# Substitutions in an antibody Fv directed at a DUF190 domain-containing protein

Target, a DUF190 domain-containing protein: MRVSLLVFRLPSGTPNAEVGKFVKKLYGQATSSWGGKYTYRRPGLLDGVPHRKLLRGVVIVQRKDLAKVLAFLGEWKALVEVREIRPTVEDLQFLEKEPSAHGGGW

Starting Fv, numbered sequentially along each chain: VH: EVQLVQSGAEVKKPGSSVKVSCKASGYTFRNYVISWVRQAPGQGLEWMGVIIIVYDVTNYAQKFQGRVTITADESTSTAYMELSSLRSEDTAVYYCARGGRPTGYDPLYWGQGTLVTVSS VL: NFMLTQPHSVSESPGKTVTISCTRSSGSITDATVQWYQQRPGSAPTTVIYENSKRFSGVPDRFSGSIDSSSNSASLTISGLKTEDEADYYCQSLDFDTLSLVFGGGTKLTVL

Computed backbone of the complex, before any changes:
């Protein structure tokens, strides 16, 4: 399994309202803040992608899913760095989980 | 000044392949995406696929999957689109388009177009 | 998959204002940015509006783009219409499910 690390941020000066939209559209509502699920039913892009969130701007995905995340980050003008990494066992456990159809539920 | 200069018009027979080039200048080639878009006579714009050059990532429209290959040569700052198993309905003007930085797909700059005519 | 629906044609007199609509069939128009392209006969497309409302370099300020979440649509508005604005206009947005650029069917603008 080839694994990619993405490190990203929005450009300096991005309005706070726009940052909030980006976070919700990428991580879904509340999914990103706990590493688990809230009861909200507004999924983000990453809810359909096997991934591990290490930090707000740091995400691990499989190489095959990289295009989808890069396309989204590009739409938001995010500054992005990508590296191929050697995953840990824990990283692989997150990446081998079936993604949720939506960010809602338990 | 950003420029995308495409190869000249081609006349092809059904069943053959065509390879259109798109030479970029005025920017750092590997830092932007290149999309390919075609337009049949009297018709609208149809997206074919994209290459994210810096990461060597391609994505093709489902309609063209298996027939289209998009590549880039960083040493010549040139992108290529090859379409195989040509049919008469592949007669169109083929455009390359540069997206935004670093991975924005959406076209911002357009090549002049390359007419490909497929006739027996 | 979604479609972007545009009127086939619109017309208006010089000096007036025209609005070209672009309606998204499923999902939200706010899921991705909307671009607008102008194409004169025999020419390549050129970018007019990108990122919903930003004018591309050299585009007059009488061109504007907007988004309406309630109707799930984008609009291109051209005020102070000139005969040189006569062209085909296409909207475009990204479909994240298929990773595809989706173009509207195009709108022929006729000035008078």
């Amino acid at each position: 399994m080839r694994v990619s690390l993405l490190v990203f941020r929005l450009p300096s000066g991005t309005p706070n309202a726009e940052v909030g939209k980006f976070v919700k559209k990428l991580y879904g509502q509340a999914t990103s803040s706990w590493g688990g699920k809230y009861t909200y039913r507004r999924p983000g892009l990453l809810d359909g992608v096997p991934h591990r969130k290490l930090l707000r701007g740091v995400v691990i995905v499989q190489r095959k899913d990289l295009a989808k995340v890069l396309a989204f980050l590009g739409e938001w003008k995010a500054l992005v760095e990508v590296r191929e990494i050697r995953p840990t066992v824990e990283d692989l456990q997150f990446l081998e989980k079936e993604p949720s159809a939506h960010g809602g539920g338990w | 000044e950003v420029q995308l200069v495409q190869s000249g018009a081609e006349v092809k027979k059904p069943g053959s392949s065509v390879k259109v080039s798109c030479k970029a200048s005025g920017y750092t080639f590997r830092n932007y995406v290149i999309s390919w878009v075609r337009q049949a006579p009297g018709q609208g714009l149809e997206w074919m696929g994209v290459i994210i050059i810096v990461y060597d990532v391609t994505n093709y429209a489902q309609k063209f999957q298996g027939r289209v290959t998009i590549t880039a040569d960083e040493s010549t700052s040139t992108a290529y689109m090859e379409l195989s198993s040509l049919r008469s309905e592949d007669t169109a003007v083929y455009y390359c388009a540069r997206g935004g930085r670093p991975t924005g797909y959406d076209p911002l700059y357009w090549g002049q177009g390359t007419l490909v005519t497929v006739s027996s | 998959n979604f479609m972007l629906t545009q009127p086939h044609s619109v017309s208006e007199s010089p000096g007036k204002t025209v609005t070209i609509s672009c309606t998204r069939s499923s999902g939200s128009i706010t899921d991705a940015t909307v671009q607008w392209y102008q194409q004169r006969p025999g020419s390549a497309p050129t970018t007019v509006i990108y990122e919903n409302s930003k004018r591309f370099s050299g585009v007059p300020d009488r061109f504007s783009g907007s988004i309406d979440s309630s109707s799930n649509s984008a609009s291109l508005t051209i005020s102070g219409l000139k005969t040189e604005d006569e062209a085909d206009y296409y909207c475009q947005s990204l479909d994240f499910d298929t990773l595809s650029l989706v173009f509207g069917g195009g709108t022929k603008l006729t000035v008078l």

All structures and binding outcomes described here were predicted by calculation, and none was measured.

## CDR-L3 and CDR-H3 along the target helix

The first candidate, VL L94R in CDR-L3, ranked far worse than the starting design, which remained the parent. Leucine had rested against target Ala71 and Glu75, whereas with arginine the complex could not be modeled reliably. The long side chain and its broad guanidinium group may have been hard to accommodate, but no dependable structure was available to show this.

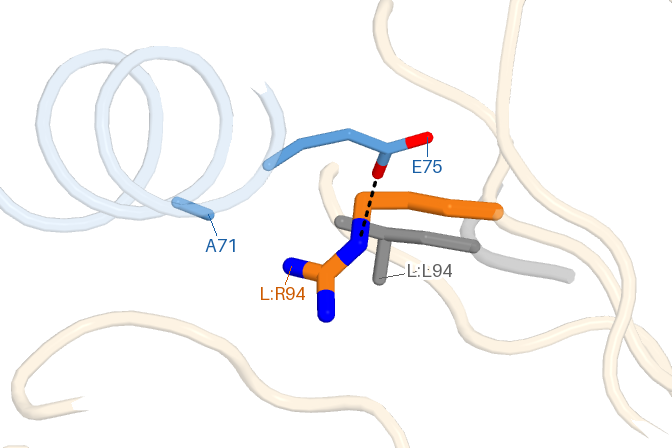
VL L94R beside target Ala71 and Glu75, with the old side chain in gray, the new one in orange and target residues in blue. Here and below, any dashes link polar atoms that lie close in one sampled model; the text goes by what most predictions agree on, which may be fewer bonds.

VH Y105F in CDR-H3 was predicted to strengthen binding, and this candidate became the parent. Both rings lay against target Ala71. Elsewhere, VH Ile52 gained contact with target Ala67, and VH Arg101 formed a hydrogen bond to the backbone of target Glu75. A ring without a hydroxyl probably suited the nonpolar surface of the alanine better.

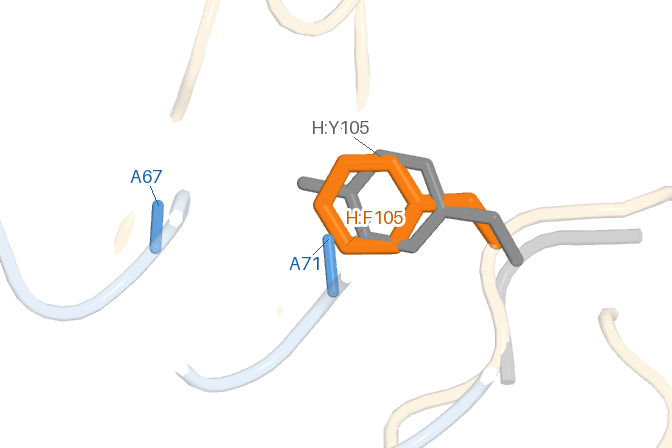
VH Y105F with target Ala67 and Ala71.

The calculation strongly disfavored VH R101D, in the same loop. Arginine had hydrogen-bonded to the backbone of target Gly74 and Glu75 and lain alongside target Lys77; the aspartate candidate had no trustworthy placement. A carboxylate cannot donate hydrogen bonds to backbone carbonyls and may have been repelled by target Glu75, so the new charge could have mattered more than the lost contacts.

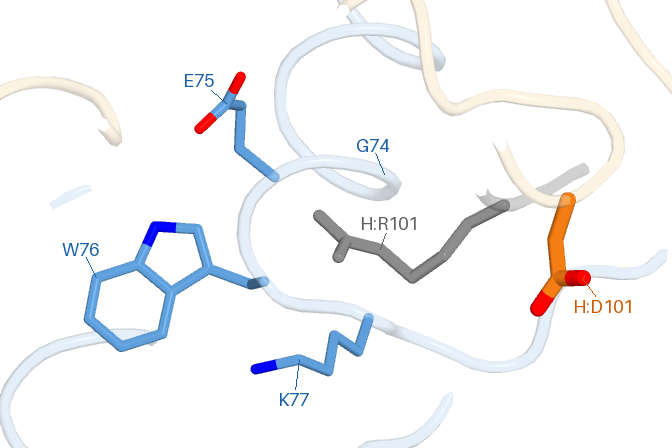
VH R101D with target Gly74, Glu75, Trp76 and Lys77.

VH T103I, also in CDR-H3, left computed binding essentially unchanged and was not retained. Threonine had touched target Leu70 and hydrogen-bonded to the backbone of that residue and target Gly74. Isoleucine instead met target Leu73, Gly74 and Val80. VL Leu94 gained contact with target Ala71, while VH Arg101 lost its bond to the target Glu75 backbone. New nonpolar contact apparently offset the lost hydrogen bonds.

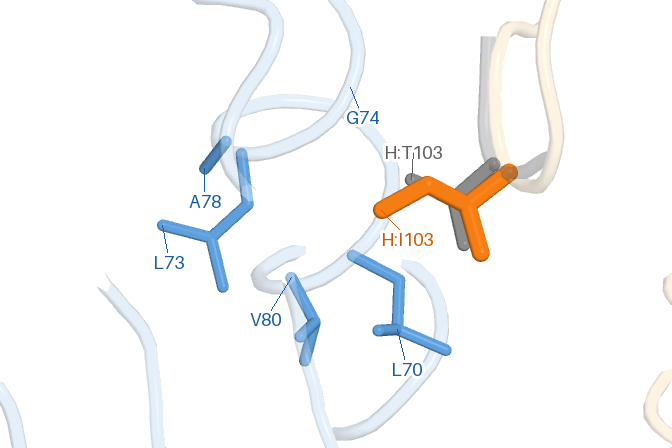
VH T103I among target Leu70, Leu73, Gly74, Ala78 and Val80.

The predicted effect of VL L94K in CDR-L3 was positive, and the substitution was carried forward. Where leucine had only leaned against target Glu75, lysine formed a salt bridge with it. This seemed to outweigh the loss of the VH Arg101 bond to that residue's backbone and of the contact between VL Phe96 and target Leu45. Since arginine had fared so poorly here, charge alone was insufficient, and the smaller ammonium group may have fitted more easily.

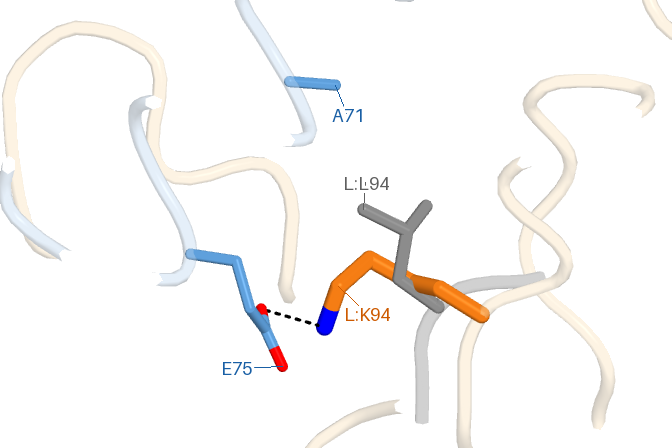
VL L94K with target Ala71 and Glu75.

## CDR-H2 and the light-chain loops

VH T58S in CDR-H2 ranked level with the parent, which was kept. Threonine had only grazed target Ala67, and serine made no persistent contact with the target. The methyl group removed by this substitution therefore appeared to contribute little at the edge of the interface.

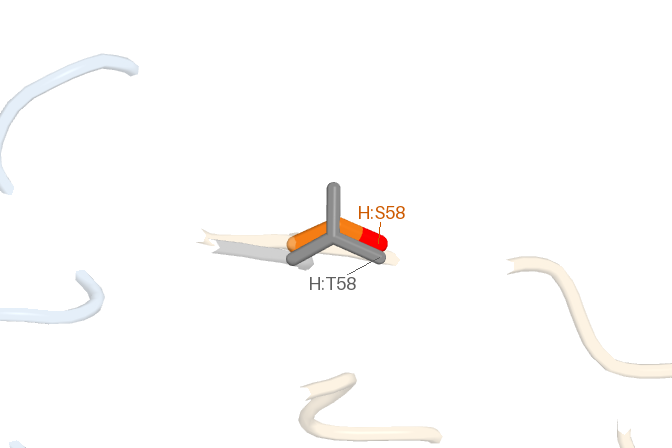
VH T58S, with no target residue near enough to be drawn.

With VL F96I in CDR-L3, computed binding went down sharply. The phenyl ring had covered Ala71, Phe72 and Glu75 on the target helix, and isoleucine no longer reached the glutamate. VL Lys94 settled against target Glu75, but VH Thr103 lost its hydrogen bond and its packing with target Leu70. A branched aliphatic side chain, although hydrophobic, seemed a poor replacement for a flat aromatic face.

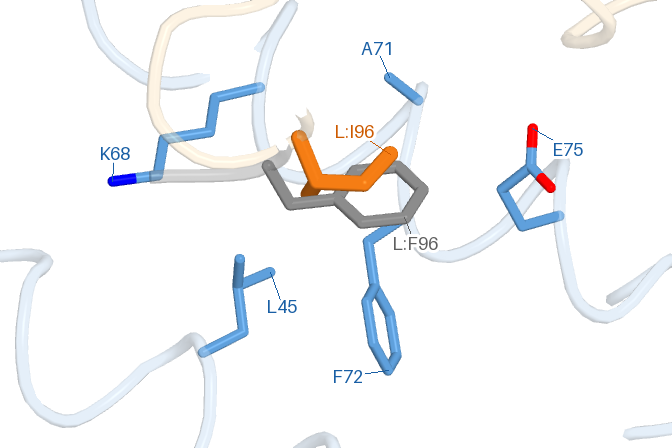
VL F96I among target Leu45, Lys68, Ala71, Phe72 and Glu75.

VL T33R in CDR-L1 was neutral in the calculation and was not adopted. Arginine preserved the backbone hydrogen bond and close contact with target Glu75 but lacked the side-chain hydrogen bond made by threonine. No salt bridge appeared, which may explain why an extra positive charge near this glutamate brought no predicted benefit.

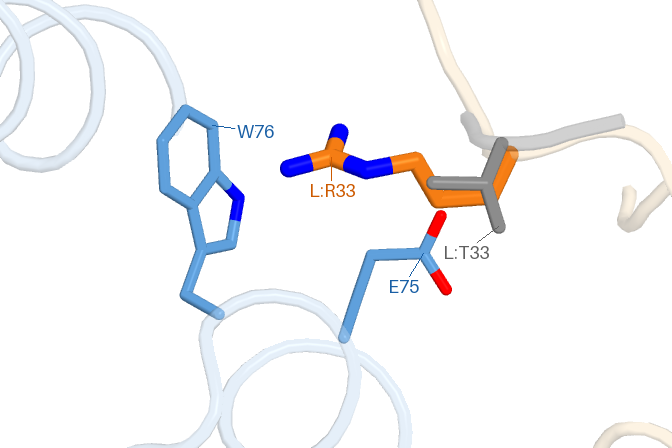
VL T33R beside target Glu75 and Trp76.

## CDR-L3 positions 96 and 99

VL F96V was predicted to weaken binding greatly. In place of the ring's contacts with target Ala71, Phe72 and Glu75, valine made only glancing contact with target Leu45, Lys68 and Glu75. VL Lys94 again moved against target Glu75, and VH Thr103 lost its bond to the target Leu70 backbone. Valine was presumably too short to cover this patch.

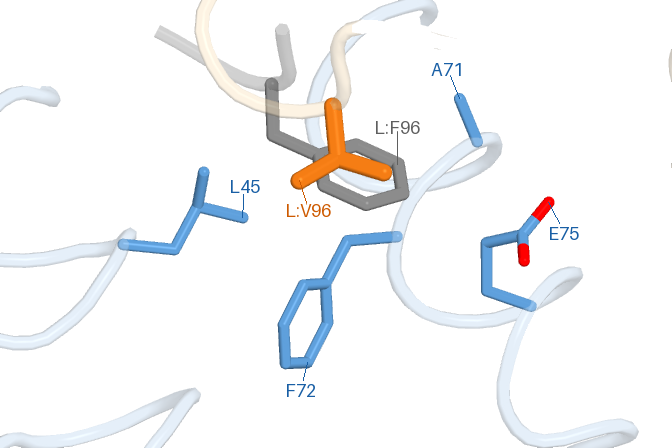
VL F96V with target Leu45, Ala71, Phe72 and Glu75.

VL L99Q had a large negative predicted effect. Leucine had spanned target Ala67, Lys68 and Ala71, whereas glutamine engaged only the lysine, touching it and hydrogen-bonding to its backbone. The bond from VH Thr103 to the target Leu70 backbone also disappeared. Burying an amide near the two alanines may have cost more in desolvation than the new hydrogen bond returned.

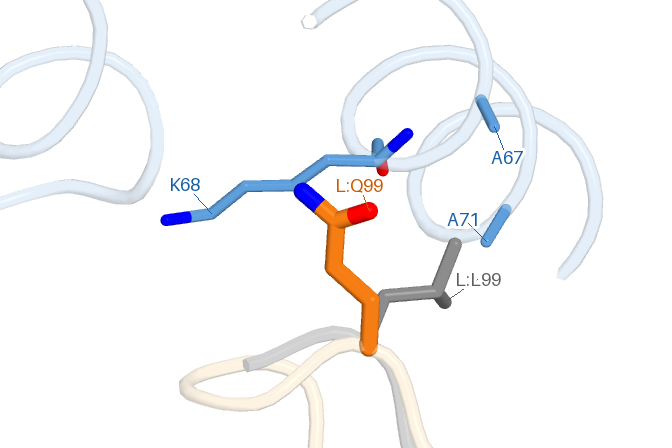
VL L99Q with target Ala67, Lys68 and Ala71.

The candidate carrying VL F96N ranked far below the parent. No reliable bound arrangement was obtained, so the contacts of asparagine could not be assessed. A small polar amide was unlikely to replace the broad nonpolar surface that phenylalanine had presented to target Ala71, Phe72 and Glu75.

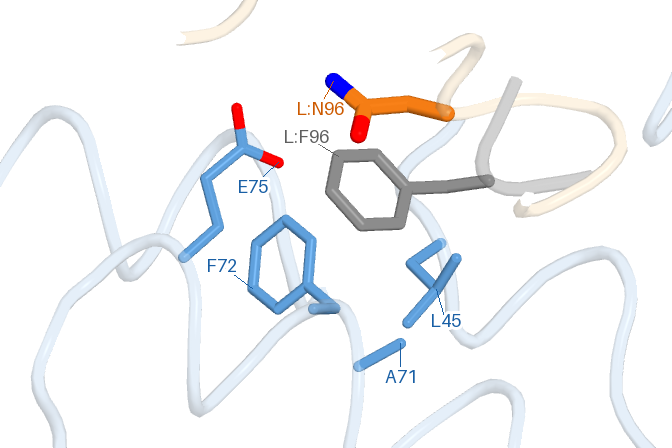
VL F96N with target Leu45, Ala71, Phe72 and Glu75.

VL L99Y made no appreciable difference to predicted binding, and the parent was kept. Tyrosine stayed against target Lys68 but exchanged target Ala67 and Ala71 for Leu45, Val49 and Gly104. Further contacts formed between VH Tyr55 and target Leu66, VL Lys94 and target Glu75, and VL Phe96 and target Leu45. However, VH Thr103 disengaged from target Leu70, and VL Asp97 lost its backbone hydrogen bond to target Lys68. The gains and losses appeared to cancel.

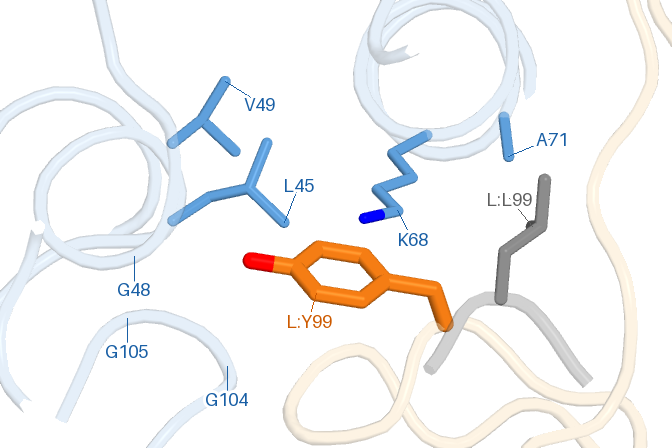
VL L99Y among target Leu45, Gly48, Val49, Lys68, Ala71, Gly104 and Gly105.

VL L99A was favored by the calculation and gave the next parent. Alanine retained contact with target Ala67 and Lys68 but did not reach Ala71. VH Asn59 replaced VH Ile52 against target Ala67, VH Thr103 gained a hydrogen bond to the target Gly74 backbone, and VL Asp97 lost its bond to target Lys68. A small nonpolar side chain may have let the neighboring loops settle more comfortably, without the polarity of glutamine or the bulk of tyrosine.

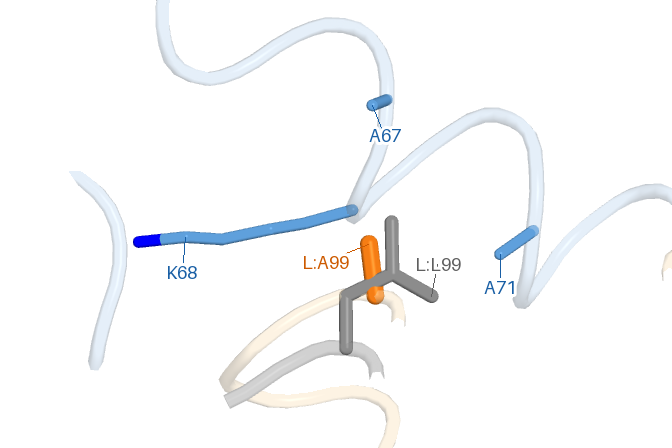
VL L99A with target Ala67, Lys68 and Ala71.

Computed binding went down with VL F96Y. Tyrosine kept the ring contacts with target Ala71, Phe72 and Glu75 and added a hydrogen bond to the glutamate, so the contacts did not account for the decline. One possibility was the cost of partly burying the hydroxyl. The penalty was milder than those of the nonaromatic replacements in the previous parent, consistent with a preference for a ring.

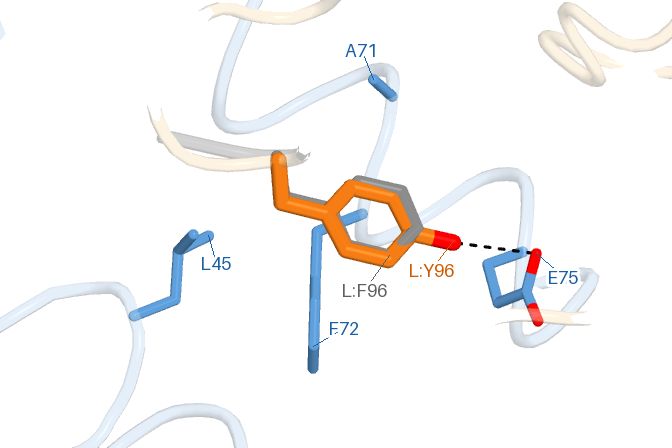
VL F96Y with target Leu45, Ala71, Phe72 and Glu75.

## The heavy-chain loops and CDR-L1

VH R101G in CDR-H3 ranked about the same as the parent and was not carried forward. Arginine had hydrogen-bonded to the target Gly74 backbone and lain against the similarly charged target Lys77. Glycine made no lasting contact, and VH Thr103 lost its bonds to the backbone of target Leu70 and Gly74. Relief of charge repulsion may have compensated. The result suggested that the earlier aspartate penalty arose from introducing the acid rather than removing arginine.

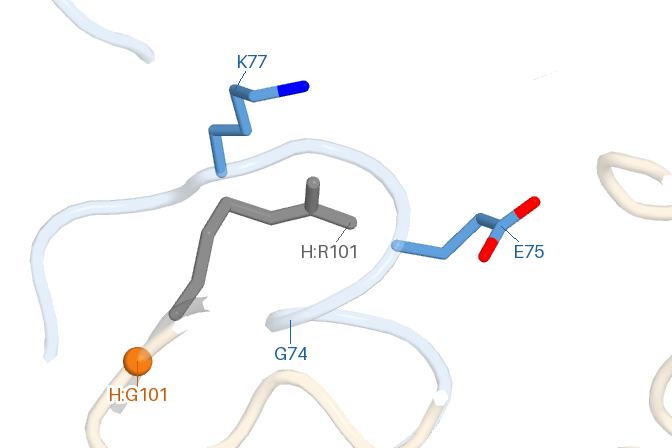
VH R101G beside target Gly74, Glu75 and Lys77.

The calculation was indifferent to VH Y55N in CDR-H2, and tyrosine was retained. Asparagine still touched target Leu70 and Val82 but lacked the backbone hydrogen bond to target Arg63 and the bond to the target Val80 backbone. VH Thr103 lost its interactions with target Leu70 and Gly74, while VH Arg101 regained its bond to the target Glu75 backbone. The contacts did not explain why these losses cost so little.

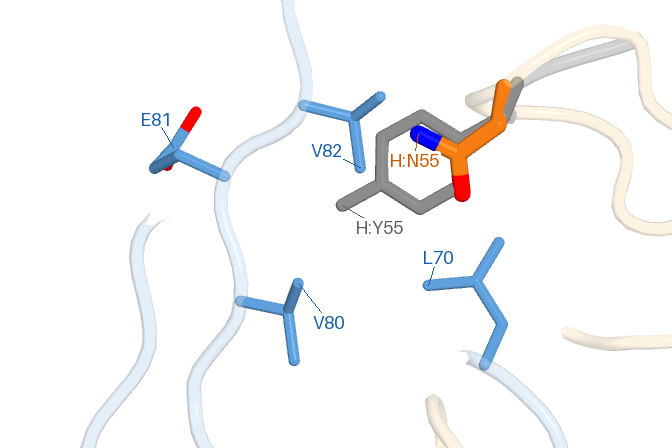
VH Y55N with target Leu70, Val80, Glu81 and Val82.

VH D106Y in CDR-H3 was predicted to weaken binding. Aspartate had sat near the like charge of target Glu75; tyrosine found no stable partner on the target, and VL Lys94 gained a hydrogen bond to the target Ala71 backbone. These changes would ordinarily be expected to help and left the outcome unexplained. Aspartate may have supported the loop's conformation, or tyrosine may have crowded its neighbors.

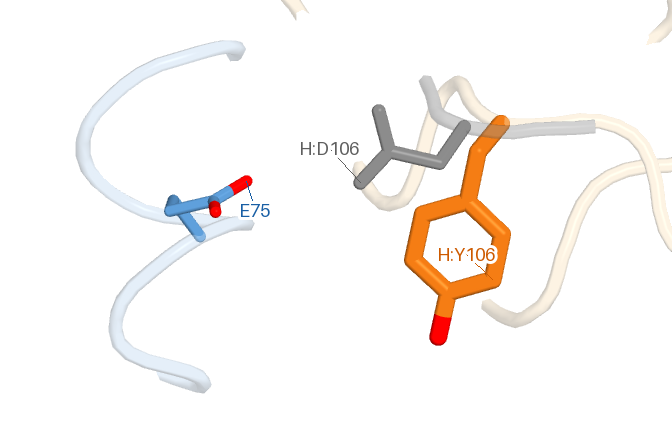
VH D106Y with target Glu75.

Predicted binding held steady with VL T33H in CDR-L1, and the parent was unchanged. Histidine reproduced threonine's backbone hydrogen bond, side-chain hydrogen bond and close contact with target Glu75. Together with the arginine result, this suggested that the shared backbone interaction mattered more than the identity of the side chain.

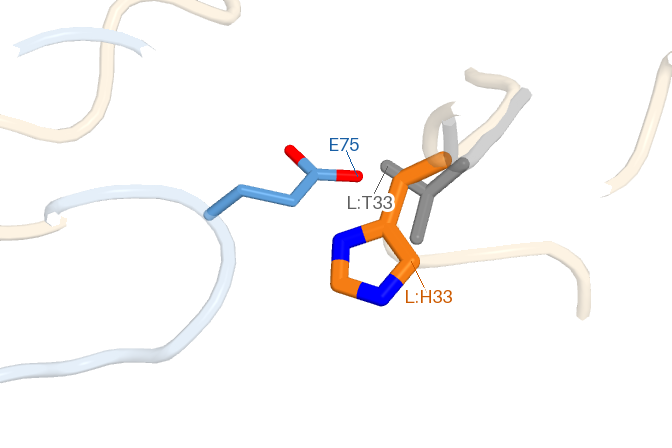
VL T33H beside target Glu75.

## The interface as a whole

The best candidate combined VH Y105F, VL L94K and VL L99A. It ranked far better than the starting design, and its interface was predicted with confidence.

Its sequence was: VH: EVQLVQSGAEVKKPGSSVKVSCKASGYTFRNYVISWVRQAPGQGLEWMGVIIIVYDVTNYAQKFQGRVTITADESTSTAYMELSSLRSEDTAVYYCARGGRPTGFDPLYWGQGTLVTVSS VL: NFMLTQPHSVSESPGKTVTISCTRSSGSITDATVQWYQQRPGSAPTTVIYENSKRFSGVPDRFSGSIDSSSNSASLTISGLKTEDEADYYCQSKDFDTASLVFGGGTKLTVL

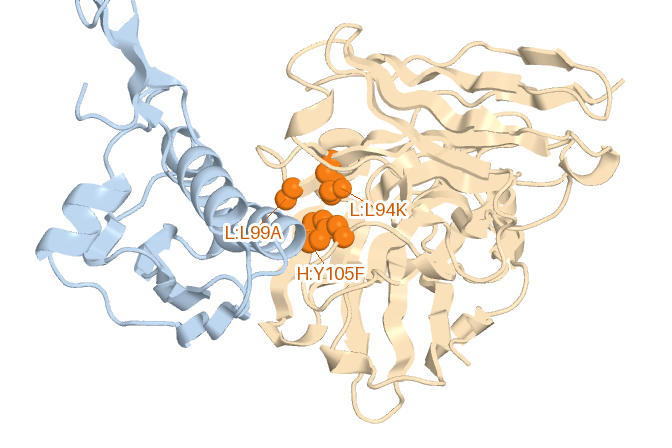
The whole final complex, with the target in pale blue, the Fv in pale orange and the side chains that differ from the start as orange spheres.

The predictions favored nonpolar coverage of the target helix around Ala67, Leu70, Ala71 and Phe72, bordered by complementary charges. VL position 96 was especially demanding, as phenylalanine outranked every replacement tried. Phenylalanine was also preferred to tyrosine at VH 105, against target Ala71, while a small alanine was best at VL 99, beside target Ala67 and Lys68. Lysine at VL 94 supplied a salt bridge to target Glu75. The modeled salt bridges from VL Asp31 to target Lys25 and from VL Glu51 to target Lys77 were not probed.

VL 33 and VH 55, 58 and 103 tolerated the substitutions tried, and VH 101 tolerated glycine, all without predicted gain. The calculations argued against smaller or more polar residues at VL 96, glutamine at VL 99, arginine at VL 94, aspartate at VH 101 and tyrosine at VH 106. On this helical face, a well-fitted nonpolar side chain generally ranked above a polar one offering an extra hydrogen bond.